A Three-Helix Binder for an Oily Patch Ringed by Positive Charge

A binding site that is greasy in the middle and charged at the edge asks two things of a partner. The middle must be covered by side chains that are content to leave water, while the edge rewards polar or oppositely charged groups. The two demands meet within a few ångströms of each other, so a side chain that suits one spot may be a poor guest at the next. The example below works through such a site one candidate at a time.

The target is a TfoX N-terminal domain-containing protein from a Deltaproteobacteria bacterium.

Target sequence: MSEPSPEVIAAFETALPEDDRVEQKKMFGSPCAFVHRQMFFGTFEASIVARVGPERVLALAEQPGMQVFTLAPDKQWDDYVQMDPTTDPAMVAELATEALAWAAALPKKVKRPKKKLRRRRQKASPTG

The binder is a small protein of three helices.

Starting binder sequence: HDEDFVEKLVRVARRKAQRIVDEAGLSHLSEEERAEIKKTYEYIIAMWFFTNPDLDFDELLNQ

Computed backbone of the complex, before any changes:
């Protein structure tokens, strides 16, 4: 996997929503954005990806320069649209904002309380 | 306030991808070809993590 070019990075950064819930981190050298531990917007090689859901992705993929996110010939990610970094910056920004809303609305996975709850219940609650 | 989950995910994905490459019988390929296959699997594993609703994040990330 090649690292994204300055052009790809600039398009991603220009479109990144200004929202306190958003974390920007690199994943395998590729800048990506996360909300509630979900990757909703990011870079992959020479492209930008946004998680907008399968119905929206199918509609977008009818346009030139947009497709279902494809990592390899048989590895597609139906929730993510993949687009050229030369896509109209206003469209990229709109999709990034849409993706933030879509991912932030996902059900949160149960985290840590389950593990800590299992340990506590096994050791019994103190009556203190 | 656990470790950065992206760093944990990257570490787990790299370990799993390395295991896949090691077990796939790819000794006939060059180091560069194997490295490219590993990078592809790193990303596949990360995407599987984000798109599989049944995963327990804490169990997976603590491997």
């Amino acid at each position: 996997m090649s690292e994204p070019s300055p052009e790809v990075i600039a398009a991603f950064e220009t479109a990144l929503p200004e929202d306190d819930r958003v974390e920007q981190k690199k994943m395998f050298g590729s800048p990506c954005a996360f909300v509630h531990r979900q990757m909703f917007f990011g870079t992959f090689e020479a492209s930008i990806v946004a998680r907008v859901g399968p119905e929206r992705v199918l509609a977008l993929a009818e346009q030139p320069g947009m497709q279902v996110f494809t990592l390899a010939p048989d590895k597609q990610w139906d929730d993510y649209v993949q687009m050229d970094p030369t896509t109209d910056p206003a469209m990229v920004a709109e999709l990034a904002t849409e993706a933030l809303a879509w991912a932030a609305a996902l059900p949160k996975k149960v985290k840590r309380p389950k593990k800590k709850l299992r340990r506590r219940r096994q050791k019994a609650s103190p009556t203190g | 306030h656990d470790e950065d989950f992206v760093e944990k995910l990257v570490r787990v994905a790299r370990r799993k991808a390395q295991r896949i490459v090691d077990e796939a019988g790819l000794s006939h390929l060059s180091e560069e070809e194997r490295a490219e296959i590993k990078k592809t699997y790193e990303y596949i594993i990360a995407m599987w993590f984000f798109t599989n609703p049944d995963l327990d994040f804490d169990e997976l990330l603590n491997q």

All the structures and binding effects described here were computed by a structure prediction model; none was measured in a laboratory, and whether any of these designs really binds is unknown.

The oily middle of the target's site is formed by Met27, Phe28, Phe34, Met39, Phe44, Phe69, Leu71, Trp77 and Tyr80. Around it lie Lys25, Arg37, Arg51, Lys75 and Lys109, with the acidic Glu23 and Glu45 among them. The binder's second helix lays Tyr43, Ala46, Met47 and Phe50 across the middle, and its first helix adds Phe5, Val6, Val10 and Ala13. Near the ends, the binder's Asp4 pairs with target Lys25 and its Asp58 with target Arg37. Each candidate below was compared with the best design so far, called the parent.

The first candidate carried Tyr43Met + Phe50Tyr, both on helix 2. Put simply, the pair was predicted to make this binder stick to the target less tightly. Tyr43 had rested against Met1, Met27, Phe28, Phe44, Phe69 and Leu71 of the target; Met43 kept only Met27, Phe28, Phe44 and Leu71. Tyr50 lost Phe50's contact with Gln38 and its backbone hydrogen bond to Arg51. The thinner coverage probably contributed, but the two mutations cannot be separated. The starting design remained the parent.

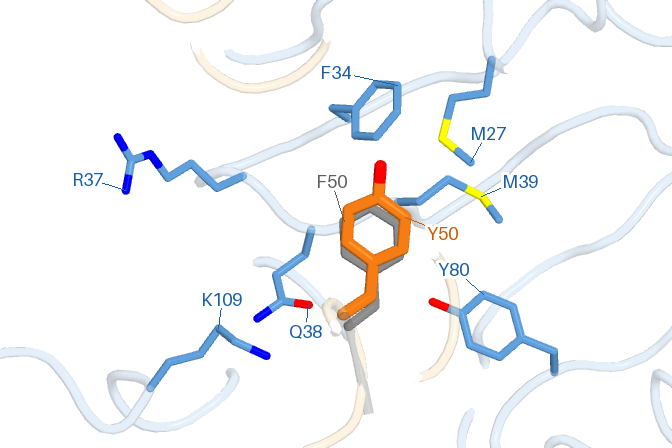
Phe50Tyr in close-up, with the old side chain in gray, the new one in orange, and target residues including Met27, Phe34 and Met39 in blue. Here and below, any dashes link polar atoms that lie close in one sampled model; a bond that most other predictions lack is treated as absent in the text.

The next candidate was Glu36Lys + Asp58Asn, at the start of helix 2 and on helix 3. When the pair was introduced into the parent, predicted binding was left essentially unchanged. Residue 36 only grazed the target's first residues, before and after. Asn58 gave up the salt bridge to Arg37 but stayed against Lys111. That exposed charge pair may have been worth little here. The parent stood.

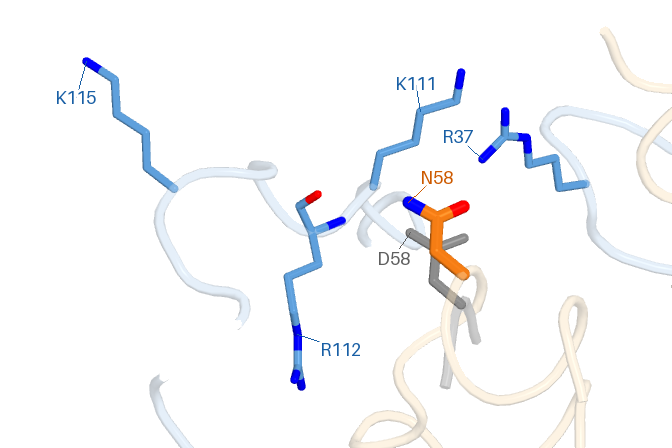
Asp58Asn beside target residues Arg37, Lys111, Arg112 and Lys115.

Glu42Asp + Phe50Leu came next, both on helix 2. After these mutations, the predicted affinity for the target was lower. Asp42 still touched Phe28, as Glu42 had. Leu50 held Met27 and Phe34 but lost Gln38, Met39 and the backbone hydrogen bond to Arg51. The whole binder also shifted, and Ala13 came away from Phe28. A smaller side chain at 50 plausibly filled the site less well, though the shift blurs the comparison. The parent was kept.

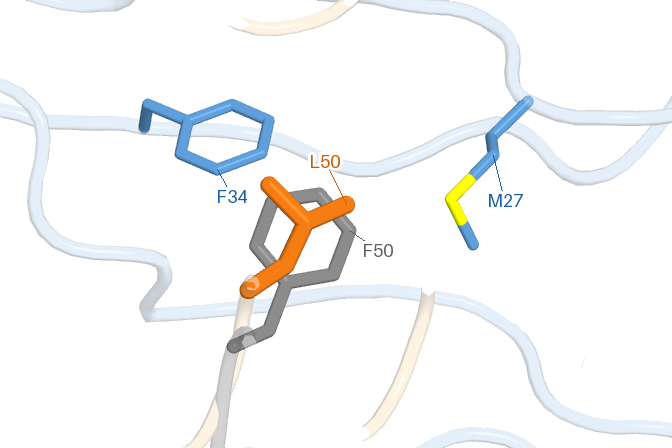
Phe50Leu beside target residues Met27 and Phe34, with the old binder laid onto the new pose.

The following candidate combined Leu9Trp on helix 1 with Phe57Trp on helix 3. Put simply, the model expected this binder to stick to the target less tightly. Leu9 had only brushed Met27, and Trp9 made no lasting contact; Trp57 still lay against Arg37, like Phe57 before it. Elsewhere, Ala13 lost Phe28, and Phe50 lost Gln38 and the packing on Met39. The added bulk may have disturbed those neighbors, but the contacts do not say which tryptophan was responsible. The parent did not change.

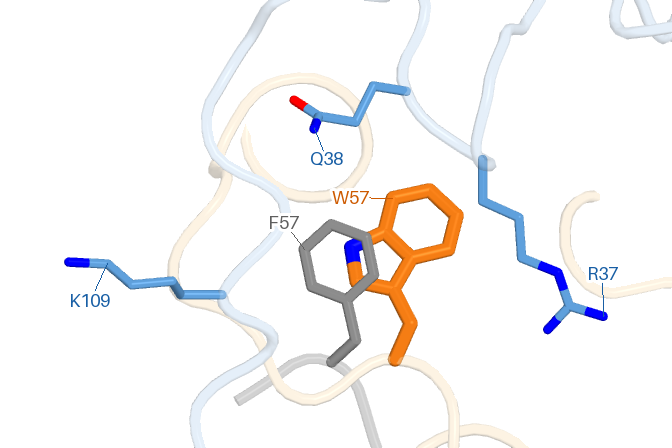
Phe57Trp beside target residues Arg37, Gln38 and Lys109.

Then came Val10Glu on helix 1 with Lys39Tyr on helix 2. When both were introduced into the parent, predicted binding to the target was improved. Val10 had sat on Met27 and Phe28; Glu10 kept Phe28 and added a side-chain hydrogen bond to that residue's backbone. Lys39 had touched only Met1, whereas Tyr39 reached Ser2, Phe28 and Phe44 and hydrogen-bonded to Ser30. Both new side chains can pair a polar group with a polar partner at the edge of the oily patch, a likely advantage, though neither was tested alone. This design became the new parent.

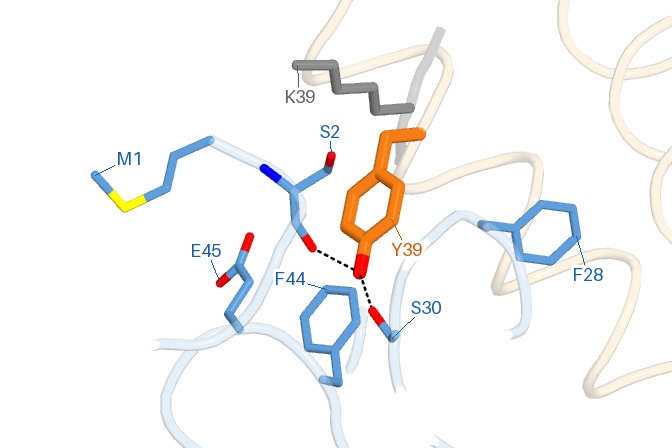
Lys39Tyr beside target residues Met1, Ser2, Phe28, Ser30, Phe44 and Glu45.

In this parent, Tyr43 touched Met27, Phe44, Phe69 and Leu71 and hydrogen-bonded to the backbone of the target's Thr43. The next candidate, Tyr43Lys + Phe49Met, altered two neighbors of helix 2. After these mutations, the predicted affinity was far lower. Lys43 merely grazed Ser2, Phe28 and Phe44. Met49 lost all lasting contact, including the backbone hydrogen bond that Phe49 had made to Lys109, and the binder moved. A charged side chain is a poor match for an oily pocket, which probably explains part of the fall. The parent with Glu10 and Tyr39 was retained.

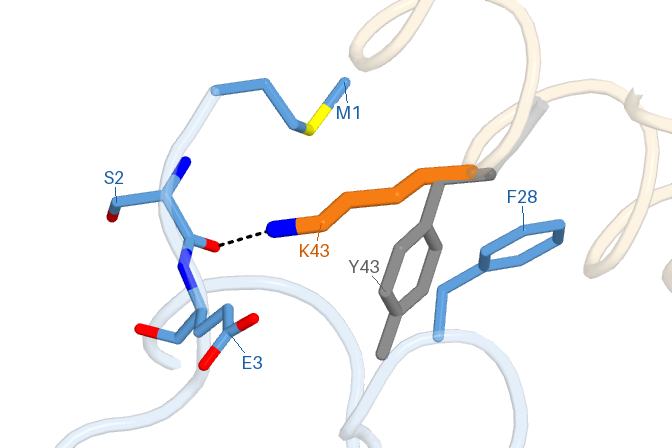
Tyr43Lys beside target residues Met1, Ser2, Glu3 and Phe28, with the old binder laid onto the new pose.

Phe5Tyr + Ala13His changed two positions on helix 1. Put simply, the pair was predicted to make this binder stick to the target much less tightly. Tyr5 actually gained contacts, adding Glu23, with a hydrogen bond, and Lys25 to the Phe34 and Arg37 that Phe5 had covered. His13, however, lost the place Ala13 had held against Phe28. Histidine may be too large or too polar for that spot, but the contacts do not settle how the loss divides. The parent stayed in place.

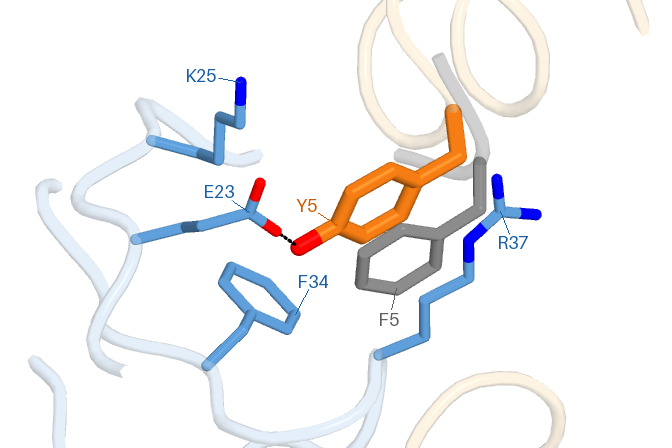
Phe5Tyr beside target residues Glu23, Lys25, Phe34 and Arg37.

Position 5 changed again in Phe5Lys + Arg14Tyr, also on helix 1. When these were introduced into the parent, predicted binding was severely weakened. The model gave no trustworthy placement for this candidate, so its new contacts cannot be read. In the parent, Phe5 lay on Phe34 and Arg37, while Arg14 had no lasting contact. Lysine at 5 would bring positive charge toward Arg37, a plausible source of trouble. The parent was unchanged.

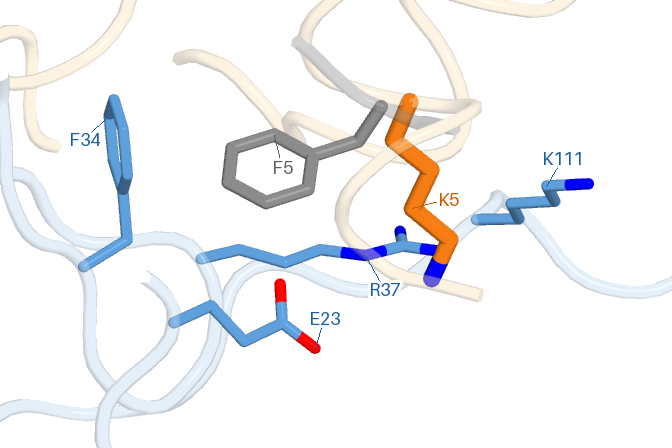
Phe5Lys beside target residues Glu23, Phe34, Arg37 and Lys111, with the variant laid onto the earlier design's pose.

Tyr43Asp + Pro53Glu paired a helix 2 position with one in the loop that follows. After these mutations, the predicted affinity for the target was much lower. Asp43 lost all of Tyr43's partners and lay against Glu45, which carries the same negative charge. Glu53 did form a salt bridge with Arg51, where Pro53 had only grazed Lys109. The binder shifted, and Phe5 and Val6 lost target contacts. Repulsion between Asp43 and Glu45 is a reasonable suspect. The parent held.

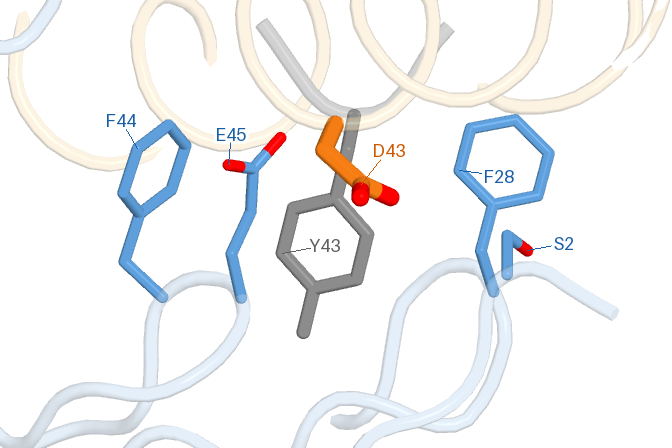
Tyr43Asp beside target residues Ser2, Phe28, Phe44 and Glu45, with the old binder laid onto the new pose.

The same helix 2 position was altered in Tyr43Phe + Asp56Asn, the second mutation lying in the loop before helix 3. Put simply, this binder was predicted to stick to the target just as before. Phe43 lost Phe69 and the hydrogen bond to the backbone of the target's Thr43, but it kept Met27, Phe44 and Leu71 and added Phe28 and Ser30. Residue 56 made only glancing contacts either way. Keeping an aromatic ring at 43 probably preserved most of what mattered. The parent remained.

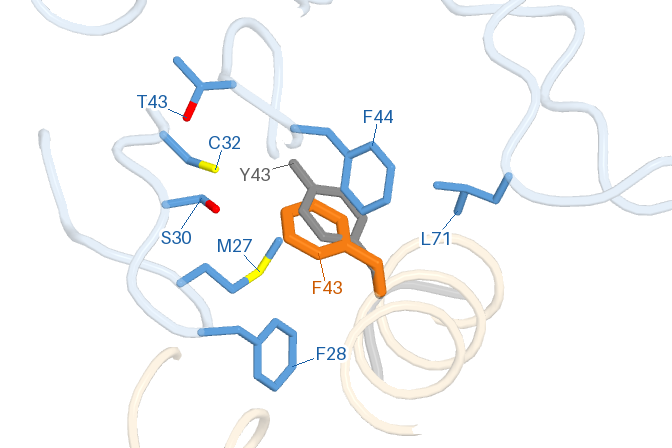
Tyr43Phe beside target residues Met27, Phe28, Ser30, Cys32, Thr43, Phe44 and Leu71.

Glu36Asp + Glu59Arg touched the start of helix 2 and helix 3. When the pair was introduced into the parent, predicted binding was left essentially unchanged. Asp36 kept the side-chain hydrogen bond that Glu36 had made to the backbone of Met1, though it packed there less. Glu59 had only brushed Arg112, and Arg59 touched nothing for long. Similar polar chemistry at 36 and a marginal position at 59 fit the flat result. The parent was carried on.

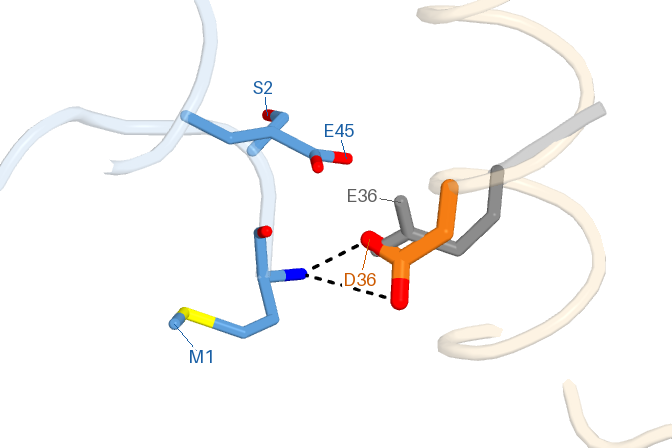
Glu36Asp beside target residues Met1, Ser2 and Glu45.

Next, Trp48Phe + Phe50Trp changed two aromatic residues on helix 2. After these mutations, the predicted affinity was lower. Phe48 brushed Trp77 just as Trp48 had, and Trp50 still covered Met27, Phe34, Gln38 and Met39. The contacts therefore do not explain the loss. The parent was not replaced.

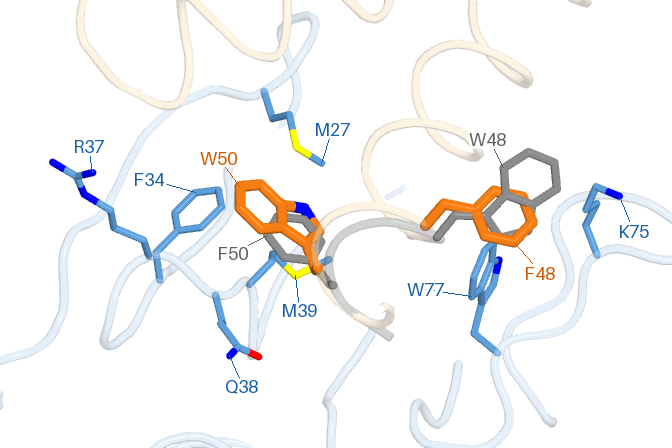
Phe50Trp and Trp48Phe beside target residues including Met27, Phe34, Met39 and Trp77.

Glu10Gln + Ala13Thr returned to helix 1. Put simply, the computed result was a binder that sticks to the target less tightly. Gln10 kept the side-chain hydrogen bond to the backbone of Phe28 and also touched Met27; Thr13 stayed on Phe28, as Ala13 had. Val6 lost Met27, a small change that hardly accounts for the result. The parent kept Glu10 and Ala13.

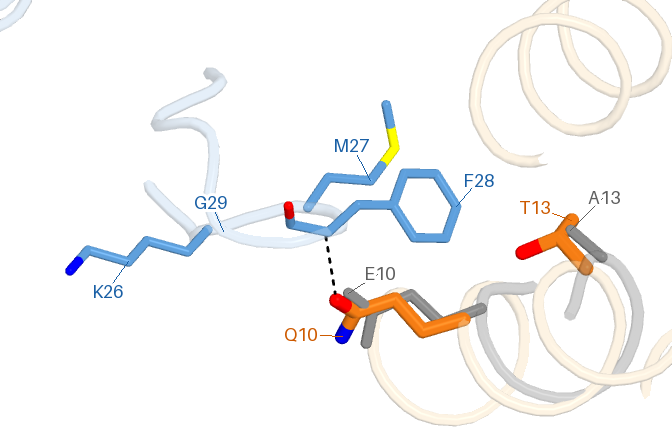
Glu10Gln and Ala13Thr beside target residues Lys26, Met27, Phe28 and Gly29.

Thr51Leu, at the end of helix 2, was joined with Asp58Asn on helix 3. When both were introduced into the parent, predicted binding was severely weakened. Thr51 had grazed Arg51, Trp77 and Tyr80, and Leu51 settled more firmly on Trp77. Asn58 lost only a light touch on Lys111. Nothing in these contacts explains so large a drop. Asp58Asn had been tolerated earlier, in another parent and with another partner, which casts some suspicion on Leu51 without proving it. The parent stood.

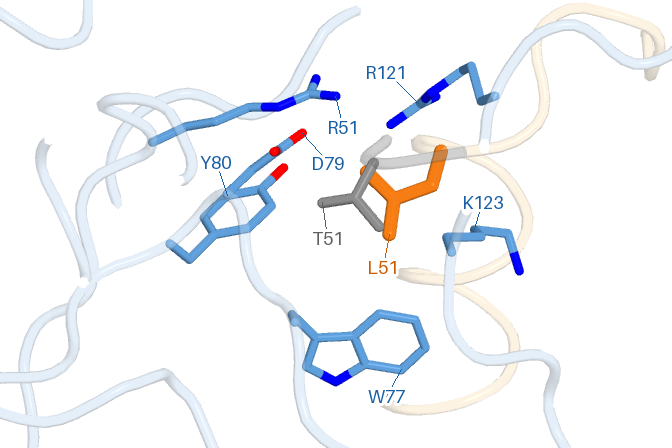
Thr51Leu beside target residues including Arg51, Trp77, Asp79 and Tyr80.

Tyr43Trp on helix 2 was then combined with Asp54Glu in the following loop. After these mutations, the predicted affinity for the target was higher. Trp43 kept Met27, Phe44, Phe69 and Leu71 and added Phe28 and Ser30, giving up the hydrogen bond to the backbone of the target's Thr43. Residue 54 had no lasting contact before or after. The larger aromatic surface probably suits this oily pocket, though Glu54 was not tested separately. This design became the new parent.

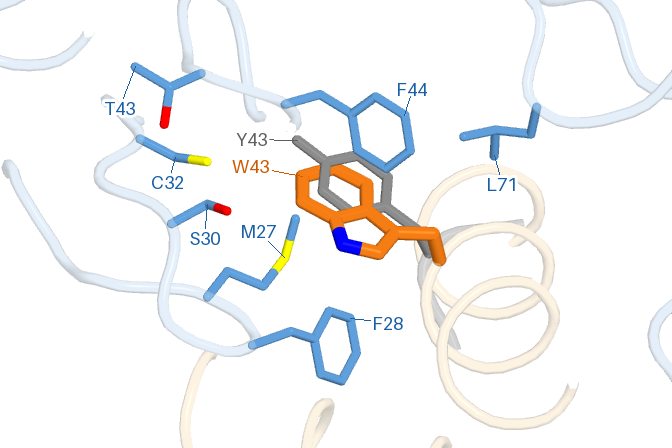
Tyr43Trp beside target residues Met27, Phe28, Ser30, Cys32, Thr43, Phe44 and Leu71.

Trp48Glu + Phe50Leu followed, both on helix 2. Put simply, this binder was predicted to stick to the target just as before. Glu48 lay against Trp77, which Trp48 had only grazed. Leu50 kept Met27 and Phe34 but lost Gln38, Met39 and the backbone hydrogen bond to Arg51. Leucine at 50 had accompanied a loss earlier; here the firmer contact at 48 may have compensated. The parent with Trp43 was kept.

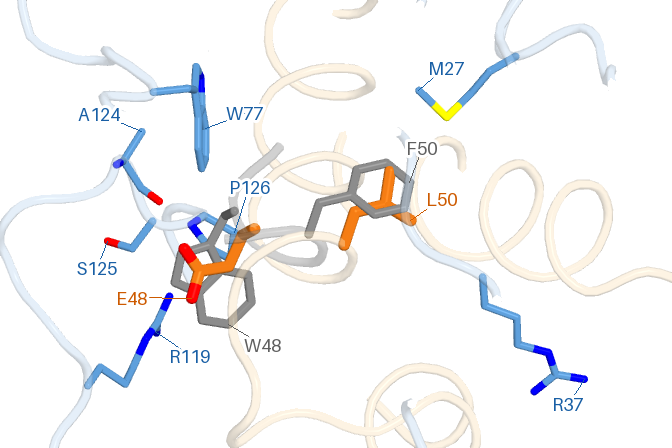
Phe50Leu and Trp48Glu beside target residues including Met27, Arg37 and Trp77.

Asp4Gly + Lys16Arg altered the loop before helix 1 and helix 1 itself. When the pair was introduced into the parent, predicted binding was left essentially unchanged. Asp4 had rested on Lys25, and Gly4 scarcely met it. Meanwhile the binder's Asp2 formed a salt bridge with Arg37, which may have made up for the loss. Residue 16 had no lasting contact in either form. The parent did not change.

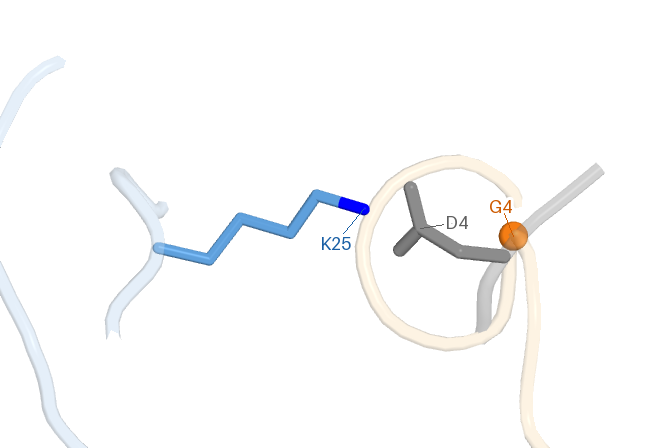
Asp4Gly beside target residue Lys25.

Glu42Phe + Ala46Met enlarged two side chains on helix 2. After these mutations, the predicted affinity was far lower. Phe42 stayed on Phe28, but Met46 kept only Met27 where Ala46 had met both Met27 and Phe28. On helix 1, Val6 lost Met27, and Glu10 lost its packing on Met27 and Phe28. The larger side chains probably crowded helix 1 away from its place. The parent was retained.

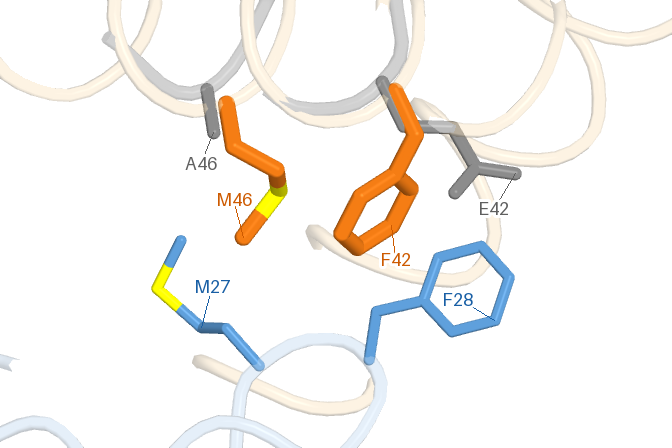
Ala46Met and Glu42Phe beside target residues Met27 and Phe28.

Asp4Gly appeared again with Glu10Tyr on helix 1. Put simply, the pair was predicted to make this binder stick to the target much less tightly. Gly4 lost Lys25, though Glu7 formed a salt bridge with it. Tyr10 stayed on Phe28 but lost Met27 and the hydrogen bond to the backbone of Phe28. Since Asp4Gly had cost little in this same parent alongside Lys16Arg, suspicion falls mainly on Tyr10, whose bulk may fit poorly there. The parent again remained.

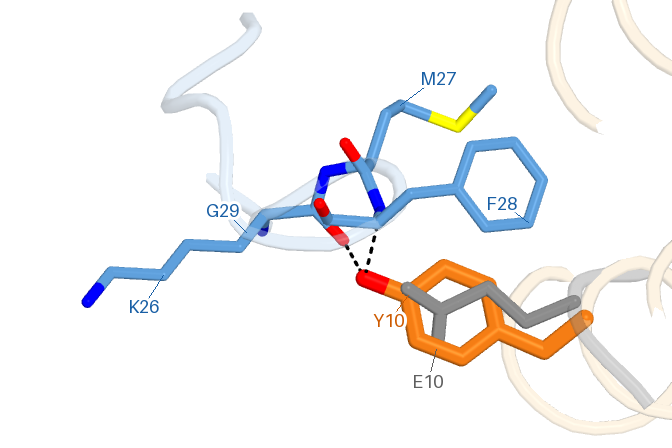
Glu10Tyr beside target residues Lys26, Met27, Phe28 and Gly29.

The best design overall was therefore the parent carrying Val10Glu, Lys39Tyr, Tyr43Trp and Asp54Glu, predicted to bind far better than the starting design.

Final binder sequence: HDEDFVEKLERVARRKAQRIVDEAGLSHLSEEERAEIKYTYEWIIAMWFFTNPELDFDELLNQ

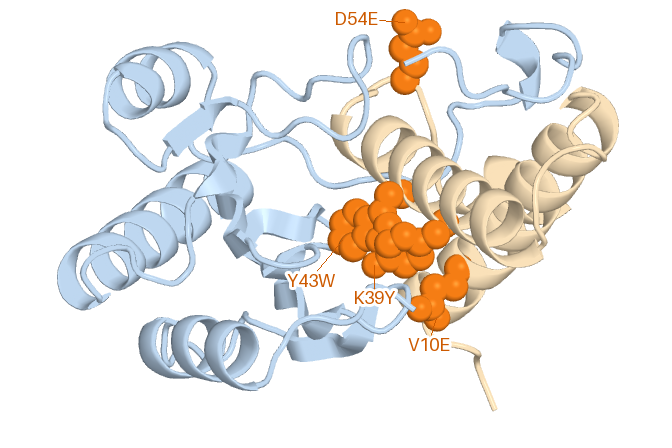
The whole final complex, with the target in pale blue, the binder in pale orange, and the side chains that differ from the start as orange spheres.

What do the predictions favor for this target? Above all, a large aromatic side chain at binder position 43, over Met27, Phe44 and Leu71: tryptophan appeared in the best design, phenylalanine matched tyrosine, methionine accompanied a loss, and lysine and aspartate accompanied severe ones. At position 50, over Met27 and Phe34, phenylalanine is the safest choice. Tyrosine and tryptophan came with losses, and leucine with one loss and one neutral result. On helix 1, the predictions favor phenylalanine at 5, glutamate at 10 beside the backbone of Phe28, and a small alanine at 13; alanine also looks best at 46, where helix 1 and helix 2 both crowd toward Met27. Tyrosine at 39 arrived with glutamate at 10, so their shares of that gain are unknown. Positions 4, 36 and 58 at the charged edge seem more forgiving, at least in some pairings. The things to avoid are charge in the oily center, negative charge near Glu45, and extra bulk where the helices lie close to the target. Because every candidate changed two residues at once, these are preferences to test one mutation at a time, not settled rules.